# Fitting a minibinder to a metal-dependent transcriptional regulator

The surface this binder covers is a largely hydrophobic stretch of helices and loops, rich in phenylalanine and edged with charged side chains. It belongs to a metal-dependent transcriptional regulator from Nitrososphaerota, and a 71-residue minibinder lies across it.

Target sequence: MPNIFVSRNLSKVESCYLKRIYTSVFEDGRQITSGDLARIFNVRTSSAIDVLKKLERKRYVKKERYGYVTLTRVGYNVAVELLHAHRVFEVFFVKNLGMSFSEACRAADDVDHIFDREVVARLCVYLKKPERCCHDRIIIHKGCGAKGR

Starting binder: QQELIEAFAKFLKKKGFSDSNAAKILLKIYEEILEENRGRLSPATYERLFRQFMKLFRIMLKYEKKKRKKQ

The predicted pose of the binder on its target:
Amino acid sequence: MPNIFVSRNLSKVESCYLKRIYTSVFEDGRQITSGDLARIFNVRTSSAIDVLKKLERKRYVKKERYGYVTLTRVGYNVAVELLHAHRVFEVFFVKNLGMSFSEACRAADDVDHIFDREVVARLCVYLKKPERCCHDRIIIHKGCGAKGR
Amino acid sequence: QQELIEAFAKFLKKKGFSDSNAAKILLKIYEEILEENRGRLSPATYERLFRQFMKLFRIMLKYEKKKRKKQ
């Protein structure tokens, strides 16, 4: 029988990189380098390169010409799942705990890569499948509802 | 398992968090997952789910303690 509870082996840092590459490349339409990621996360470029190498070994990230980075097909799907979880947790934290938007974002970073999709999907349904997060970004609802939707 | 659900409920009550809407929502979700998947989850999956929910409760407790100190 299919097991709907599958763990992902991603660190918080790896998850933050995947989410940022996705938002930069696919939401904002920008090209992004390892140097850009180092500036964004306030780390040395060598540290950003090390994280990207780990993600490349996992086949989530690929390099392009001129030092640009993007997501593989698998990495794209993982990033979509991470952002769905992140944005659902943000809404949950703001609405049910009264967190500020910045507090909710930081808390969501701590948990968005940990939960099985089934848990996030149930929380999402409880929240009535919000269309947008607290930062007015679209929430993509892959697999949140009944099968075939 | 009912024992896991009771452990969470007892933990939340001991920490003074049992009346939080956020805590009630998460406990209800946890209960639904365990009930709907009774007899079909591995021990490793039960442990992973417990750790996931415990992590979330700890984040919520840390936030509530911080909020109370500011008051």

The binder's second and third helices make most of the contacts, from the target's Phe5 at one end, past Phe115 and Phe92, to Leu97 and Met99 at the other. Nothing here is measured in a lab: the structures are computed, and so is every outcome. Each design makes substitutions in the best binder so far, the template, and is compared with it.

## S18A and Q52A

This pair is predicted to be helpful and becomes the template. Binder position 18, in a loop, has no lasting target contact either way. In helix 3, Ala52 gives up glutamine's hydrogen bonds to the target's Ile114 and Asp116 but still packs against Ile114 and Phe115, and the binder's Phe53 now reaches Phe115 too. A smaller residue may let the helix settle closer, though neither substitution is tested alone.

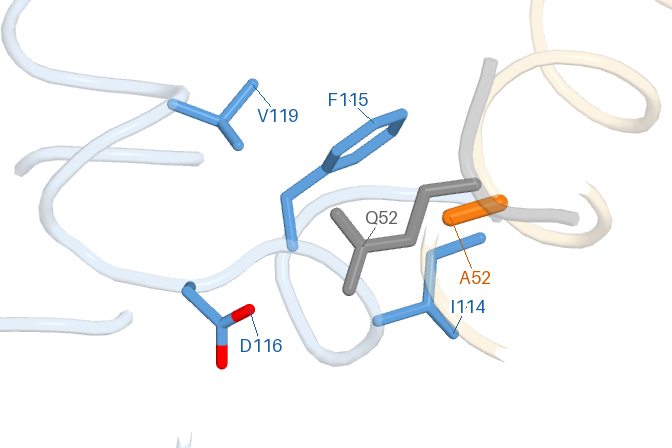
Q52A beside target Ile114, Phe115, Asp116 and Val119, with the old side chain gray, the new one orange and target residues blue. Here and below, any dashes link polar atoms that lie close in one sampled model; the discussion ignores those that don't recur across predictions.

## E36Q and I59F

Together these are predicted to be harmless, with no real gain, so the template stays. In helix 2, Gln36 trades a salt bridge to target Arg122 for a hydrogen bond and removes a like charge near Glu118. In helix 3, Phe59 contacts target Met99 and Ala107, whereas isoleucine met Asp110. Gains and losses may cancel.

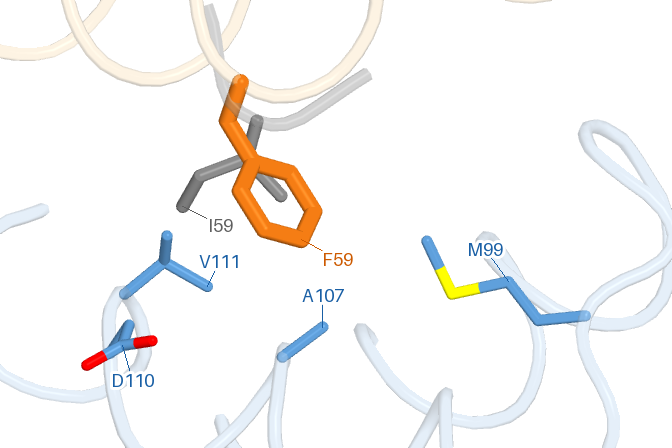
I59F with target Met99, Ala107, Asp110 and Val111.

## L49Y, F53I and Y63F

The prediction for these helix 3 substitutions is harmful. Tyr49 adds target Val119 to its Phe5 contact, but Ile53 loses Val119 and only grazes Phe115. Phe63 keeps tyrosine's packing while dropping its hydrogen bond to the target's Gly98 backbone. Thinner hydrophobic cover at 53 is a plausible cost.

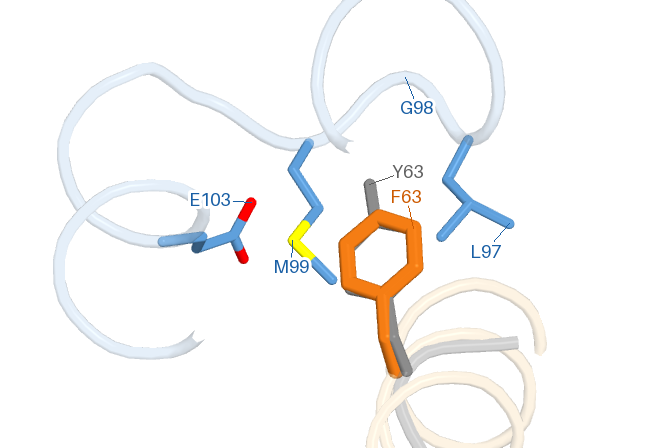
Y63F with target Leu97, Gly98, Met99 and Glu103.

## K55L, Y63P and K66R

This design is predicted to be very harmful. Leu55 keeps target Ile114 but loses lysine's hydrogen bond to the Asp110 backbone. Pro63 abandons the patch around target Leu97 and Met99, and proline, lacking a backbone NH, probably disturbs helix 3. Arg66 picks up target Met99 and Glu103, evidently without making up the difference.

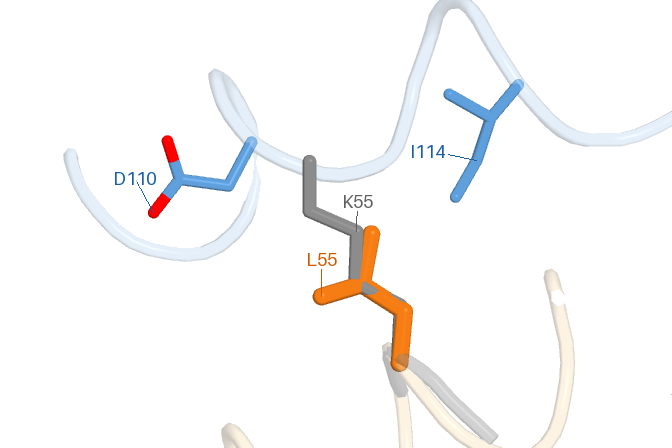
K55L next to target Asp110 and Ile114.

## L49F, L56S and M60F

These come out as very harmful in the prediction. Binder Leu56 sits against the target's Phe89, Phe93 and Phe115, while small, polar serine reaches only Phe115. Phe49 and Phe60 add contacts, yet the binder's Glu32 loses its salt bridge to target Arg122. Underfilling the aromatic cluster may unsettle the wider interface.

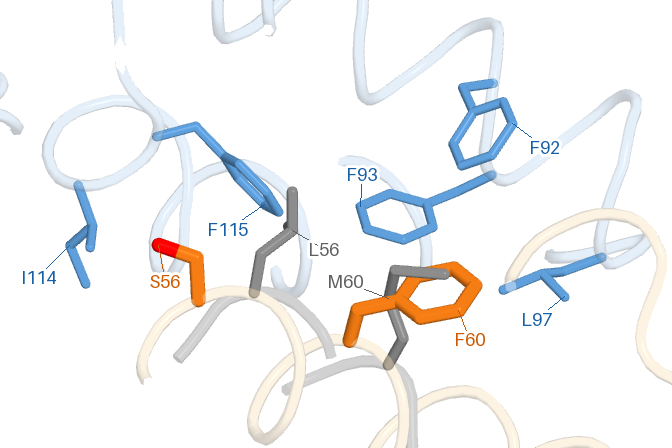
L56S and M60F with target Phe92, Phe93, Leu97, Ile114 and Phe115, the old binder overlaid on the new pose.

## L41I and Y63L

The pair is predicted to be harmful. Ile41, in the loop before helix 3, contacts target Phe5 as leucine does. Leu63 retains only target Met99, losing Leu97, Gly98 and Glu103, which suggests that this shallow-reaching side chain cannot replace a broad ring.

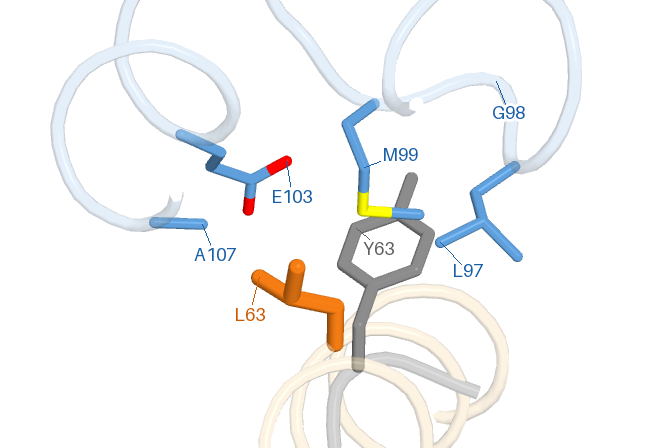
Y63L with target Leu97, Gly98, Met99, Glu103 and Ala107.

## F53H and K65A

A harmful effect is predicted here. His53 still meets target Phe115 and Val119, and binder position 65 has no persistent contact before or after. The contacts do not explain the result, although a polar ring may suit these greasy neighbors less well.

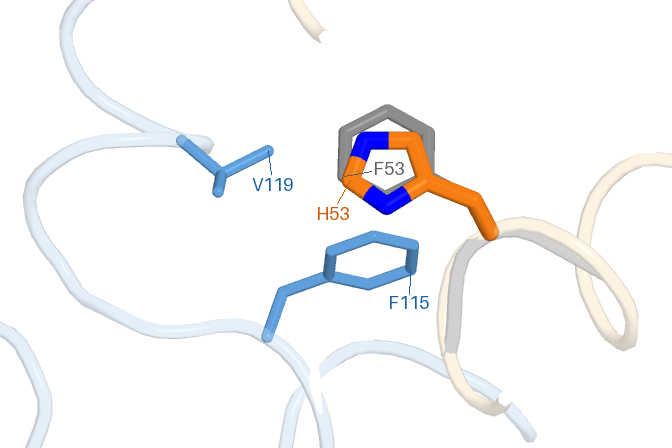
F53H against target Phe115 and Val119.

## E36K, R48S and Y63F

This combination is predicted to be harmful. Lys36 gains a salt bridge to target Glu118 but puts a positive charge beside Arg122, glutamate's former partner. Ser48, in helix 3, loses all that arginine provides: a salt bridge to target Asp116, a hydrogen bond to the Phe5 backbone and packing against Ser7. Phe63 keeps the ring's packing, so the other two look likelier causes.

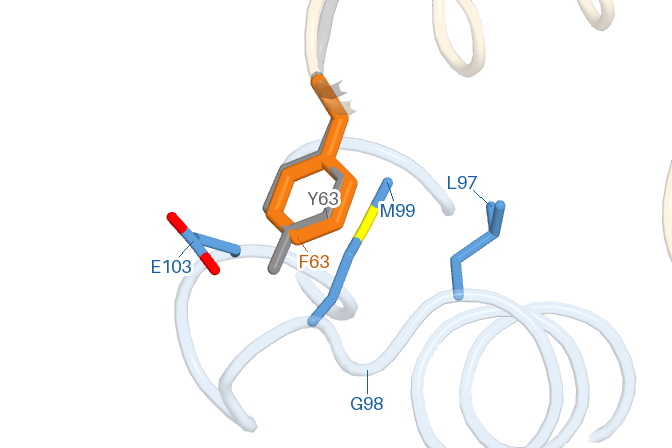
Y63F beside target Leu97, Gly98, Met99 and Glu103.

## R48G and M60F

The predicted effect is very harmful. Gly48 forfeits arginine's links to target Phe5, Ser7 and Asp116, and glycine tends to loosen helices. Phe60 touches only target Leu97, whereas flexible methionine also reaches Phe92. The salt bridge from binder Glu32 to target Arg122 disappears too, hinting at a broader shift.

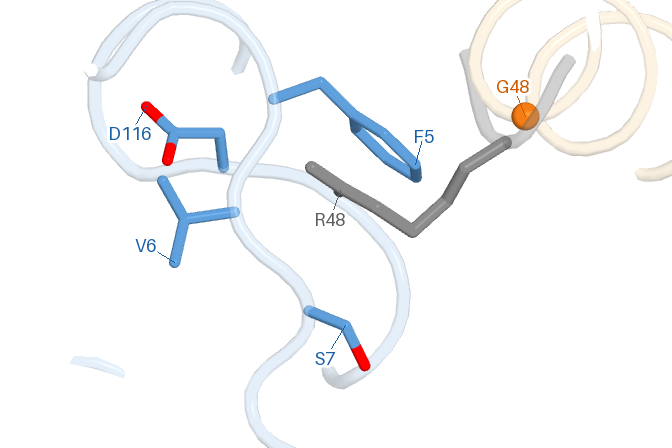
R48G with target Phe5, Val6, Ser7 and Asp116.

## I29E and Y63V

These two are predicted to be very harmful. In helix 2, Glu29 forms a salt bridge to target Arg122 but gives up isoleucine's packing against Arg122 and Leu123. Val63 keeps target Leu97 and Met99 while losing Gly98 and Glu103. A new charge pair seems poor payment for lost packing at both sites.

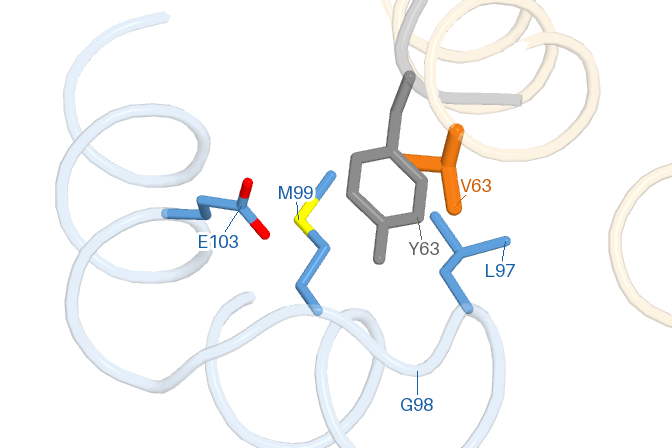
Y63V with target Leu97, Gly98, Met99 and Glu103.

## K28Y and I29N

Very harmful is the prediction for this helix 2 pair. Tyr28 creates a contact with target Tyr126, but Asn29 loses Leu123 and keeps only Arg122. As with glutamate, a polar group now occupies a spot that appears to need hydrocarbon.

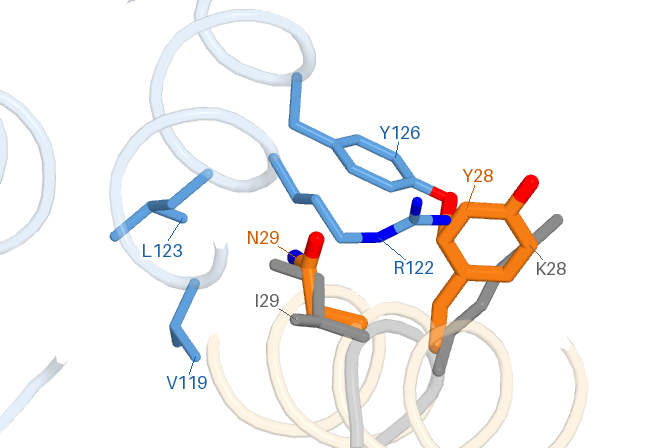
I29N and K28Y with target Val119, Arg122, Leu123 and Tyr126.

## L26I, L41K and E64K

The set is predicted to be harmful. Ile26, in helix 2, preserves leucine's contact with target Phe92. Lys41 no longer covers target Phe5, and Lys64, in helix 3, leaves Leu97. Those losses at opposite ends of the interface are the more likely explanation.

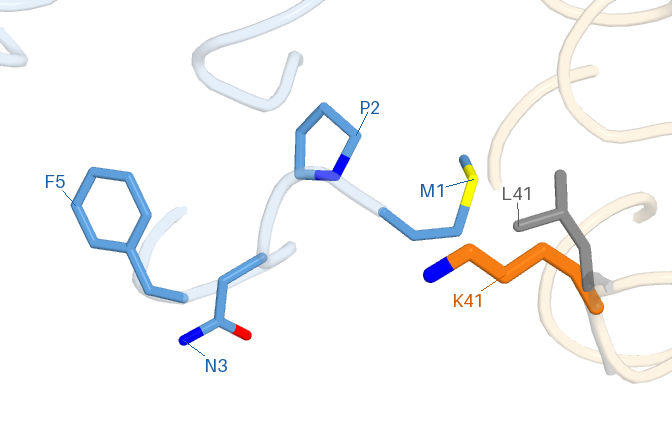
L41K near target Met1, Pro2, Asn3 and Phe5.

## I25F, R48S and E64R

This trio is predicted to be very harmful. In helix 2, Phe25 extends from target Tyr126 to Phe92 and Leu123. However, Ser48 merely brushes target Val6, and Arg64 loses Leu97. Removing Arg48 again accompanies a setback, though crowding by the larger Phe25 cannot be excluded.

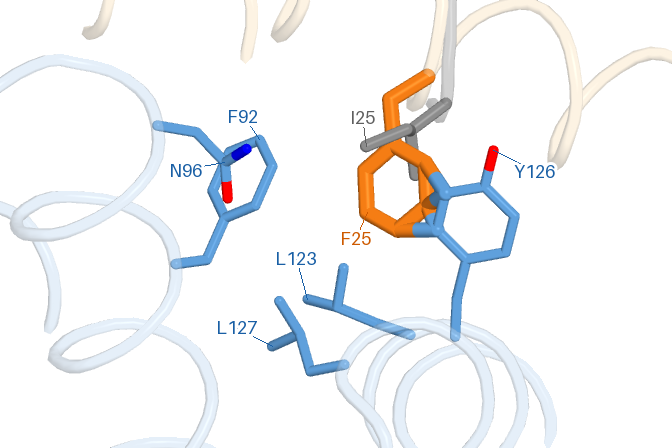
I25F with target Phe92, Asn96, Leu123, Tyr126 and Leu127.

## F17I, L26I and Y63F

These substitutions are predicted to be helpful, and all three enter the template. In the binder's loop, Ile17 drops a marginal contact with target Leu97, while Ile26 stays on Phe92. Phe63 covers target Leu97, Gly98, Met99 and Glu103, and binder Lys66 gains a salt bridge to Glu103.

L26I and Y63F both appeared in poorer designs, so their companions may have been the trouble there. No single substitution can take the credit here.

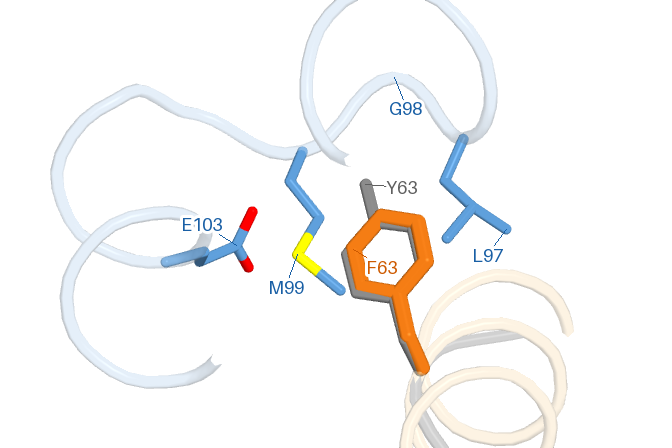
Y63F against target Leu97, Gly98, Met99 and Glu103.

## A22V, I25V and L56M

The prediction is harmful for this set. In helix 2, Val22 keeps alanine's contacts with target Phe92, Asn96 and Leu97, while the shorter Val25 loses Phe92. Met56 adds Phe92 to its aromatic partners, but binder Met60 loses it and Glu64 leaves target Leu97. The fit around Phe92 may be sensitive to small changes in shape.

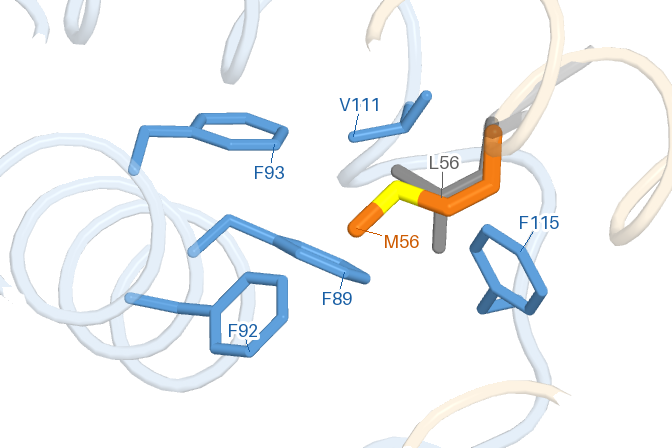
L56M among target Phe89, Phe92, Phe93, Val111 and Phe115.

## F53Y, L56I and F63Y

These are predicted to be harmful, leaving the template unchanged. Tyr53 loses target Phe115 and Val119, perhaps because its hydroxyl fits poorly there. Ile56 keeps leucine's partners, while the restored Tyr63 holds only target Met99 and Glu103. Binder Lys55 also loses its hydrogen bond to target Asp110.

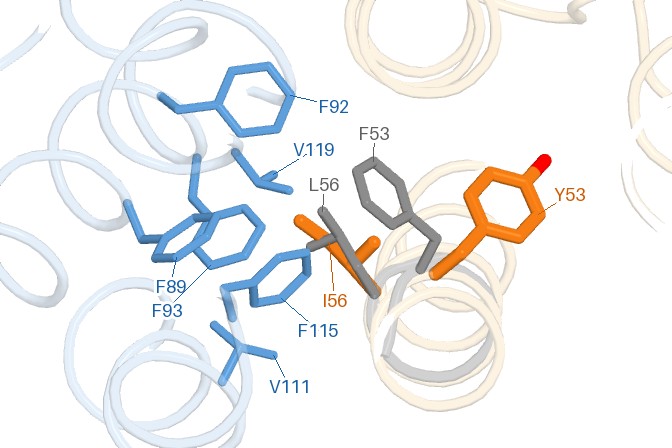
L56I and F53Y with target Phe89, Phe92, Phe93, Val111, Phe115 and Val119.

## The resulting binder

The best design carries F17I, S18A, L26I, Q52A and Y63F. It is predicted to improve on the start, with a confidently modelled interface.

Final sequence: QQELIEAFAKFLKKKGIADSNAAKIILKIYEEILEENRGRLSPATYERLFRAFMKLFRIMLKFEKKKRKKQ

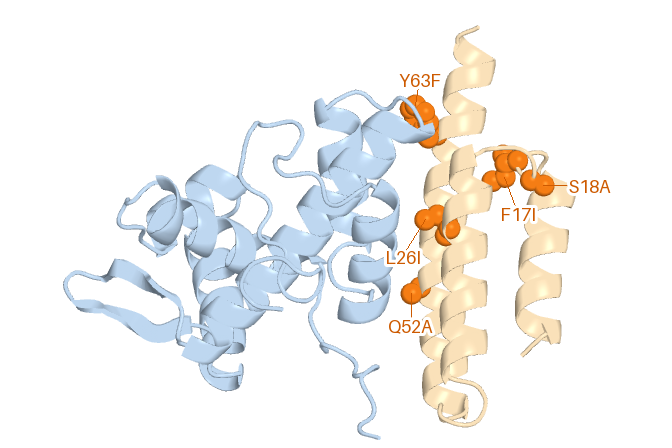
The whole final complex, with the target pale blue, the binder pale orange and side chains that differ from the start as orange spheres.

## What this target wants

Because substitutions came in groups, these preferences are inferences. The predictions favor a hydrophobic center on the binder: Leu56 against the target's phenylalanine cluster, Phe53 on Phe115 and Val119, Met60 on Phe92 and Leu97, and Ile29 on Arg122 and Leu123. Small Ala52 is accommodated beside target Ile114. At the ends, they favor an aromatic ring at binder position 63 over target Leu97 and Met99, and a hydrophobic residue at 41 on Phe5.

Around the rim, the favored designs keep Arg48 paired with target Asp116, Glu32 and Glu36 with Arg122, and Lys55 with the Asp110 backbone, although a design with Gln36 holds level.

The predictions argue against polar residues at binder positions 29, 53 or 56, a truncated Arg48, phenylalanine at 60, and proline or an aliphatic side chain at 63. Extra contacts elsewhere are not expected to make up for losing these anchors.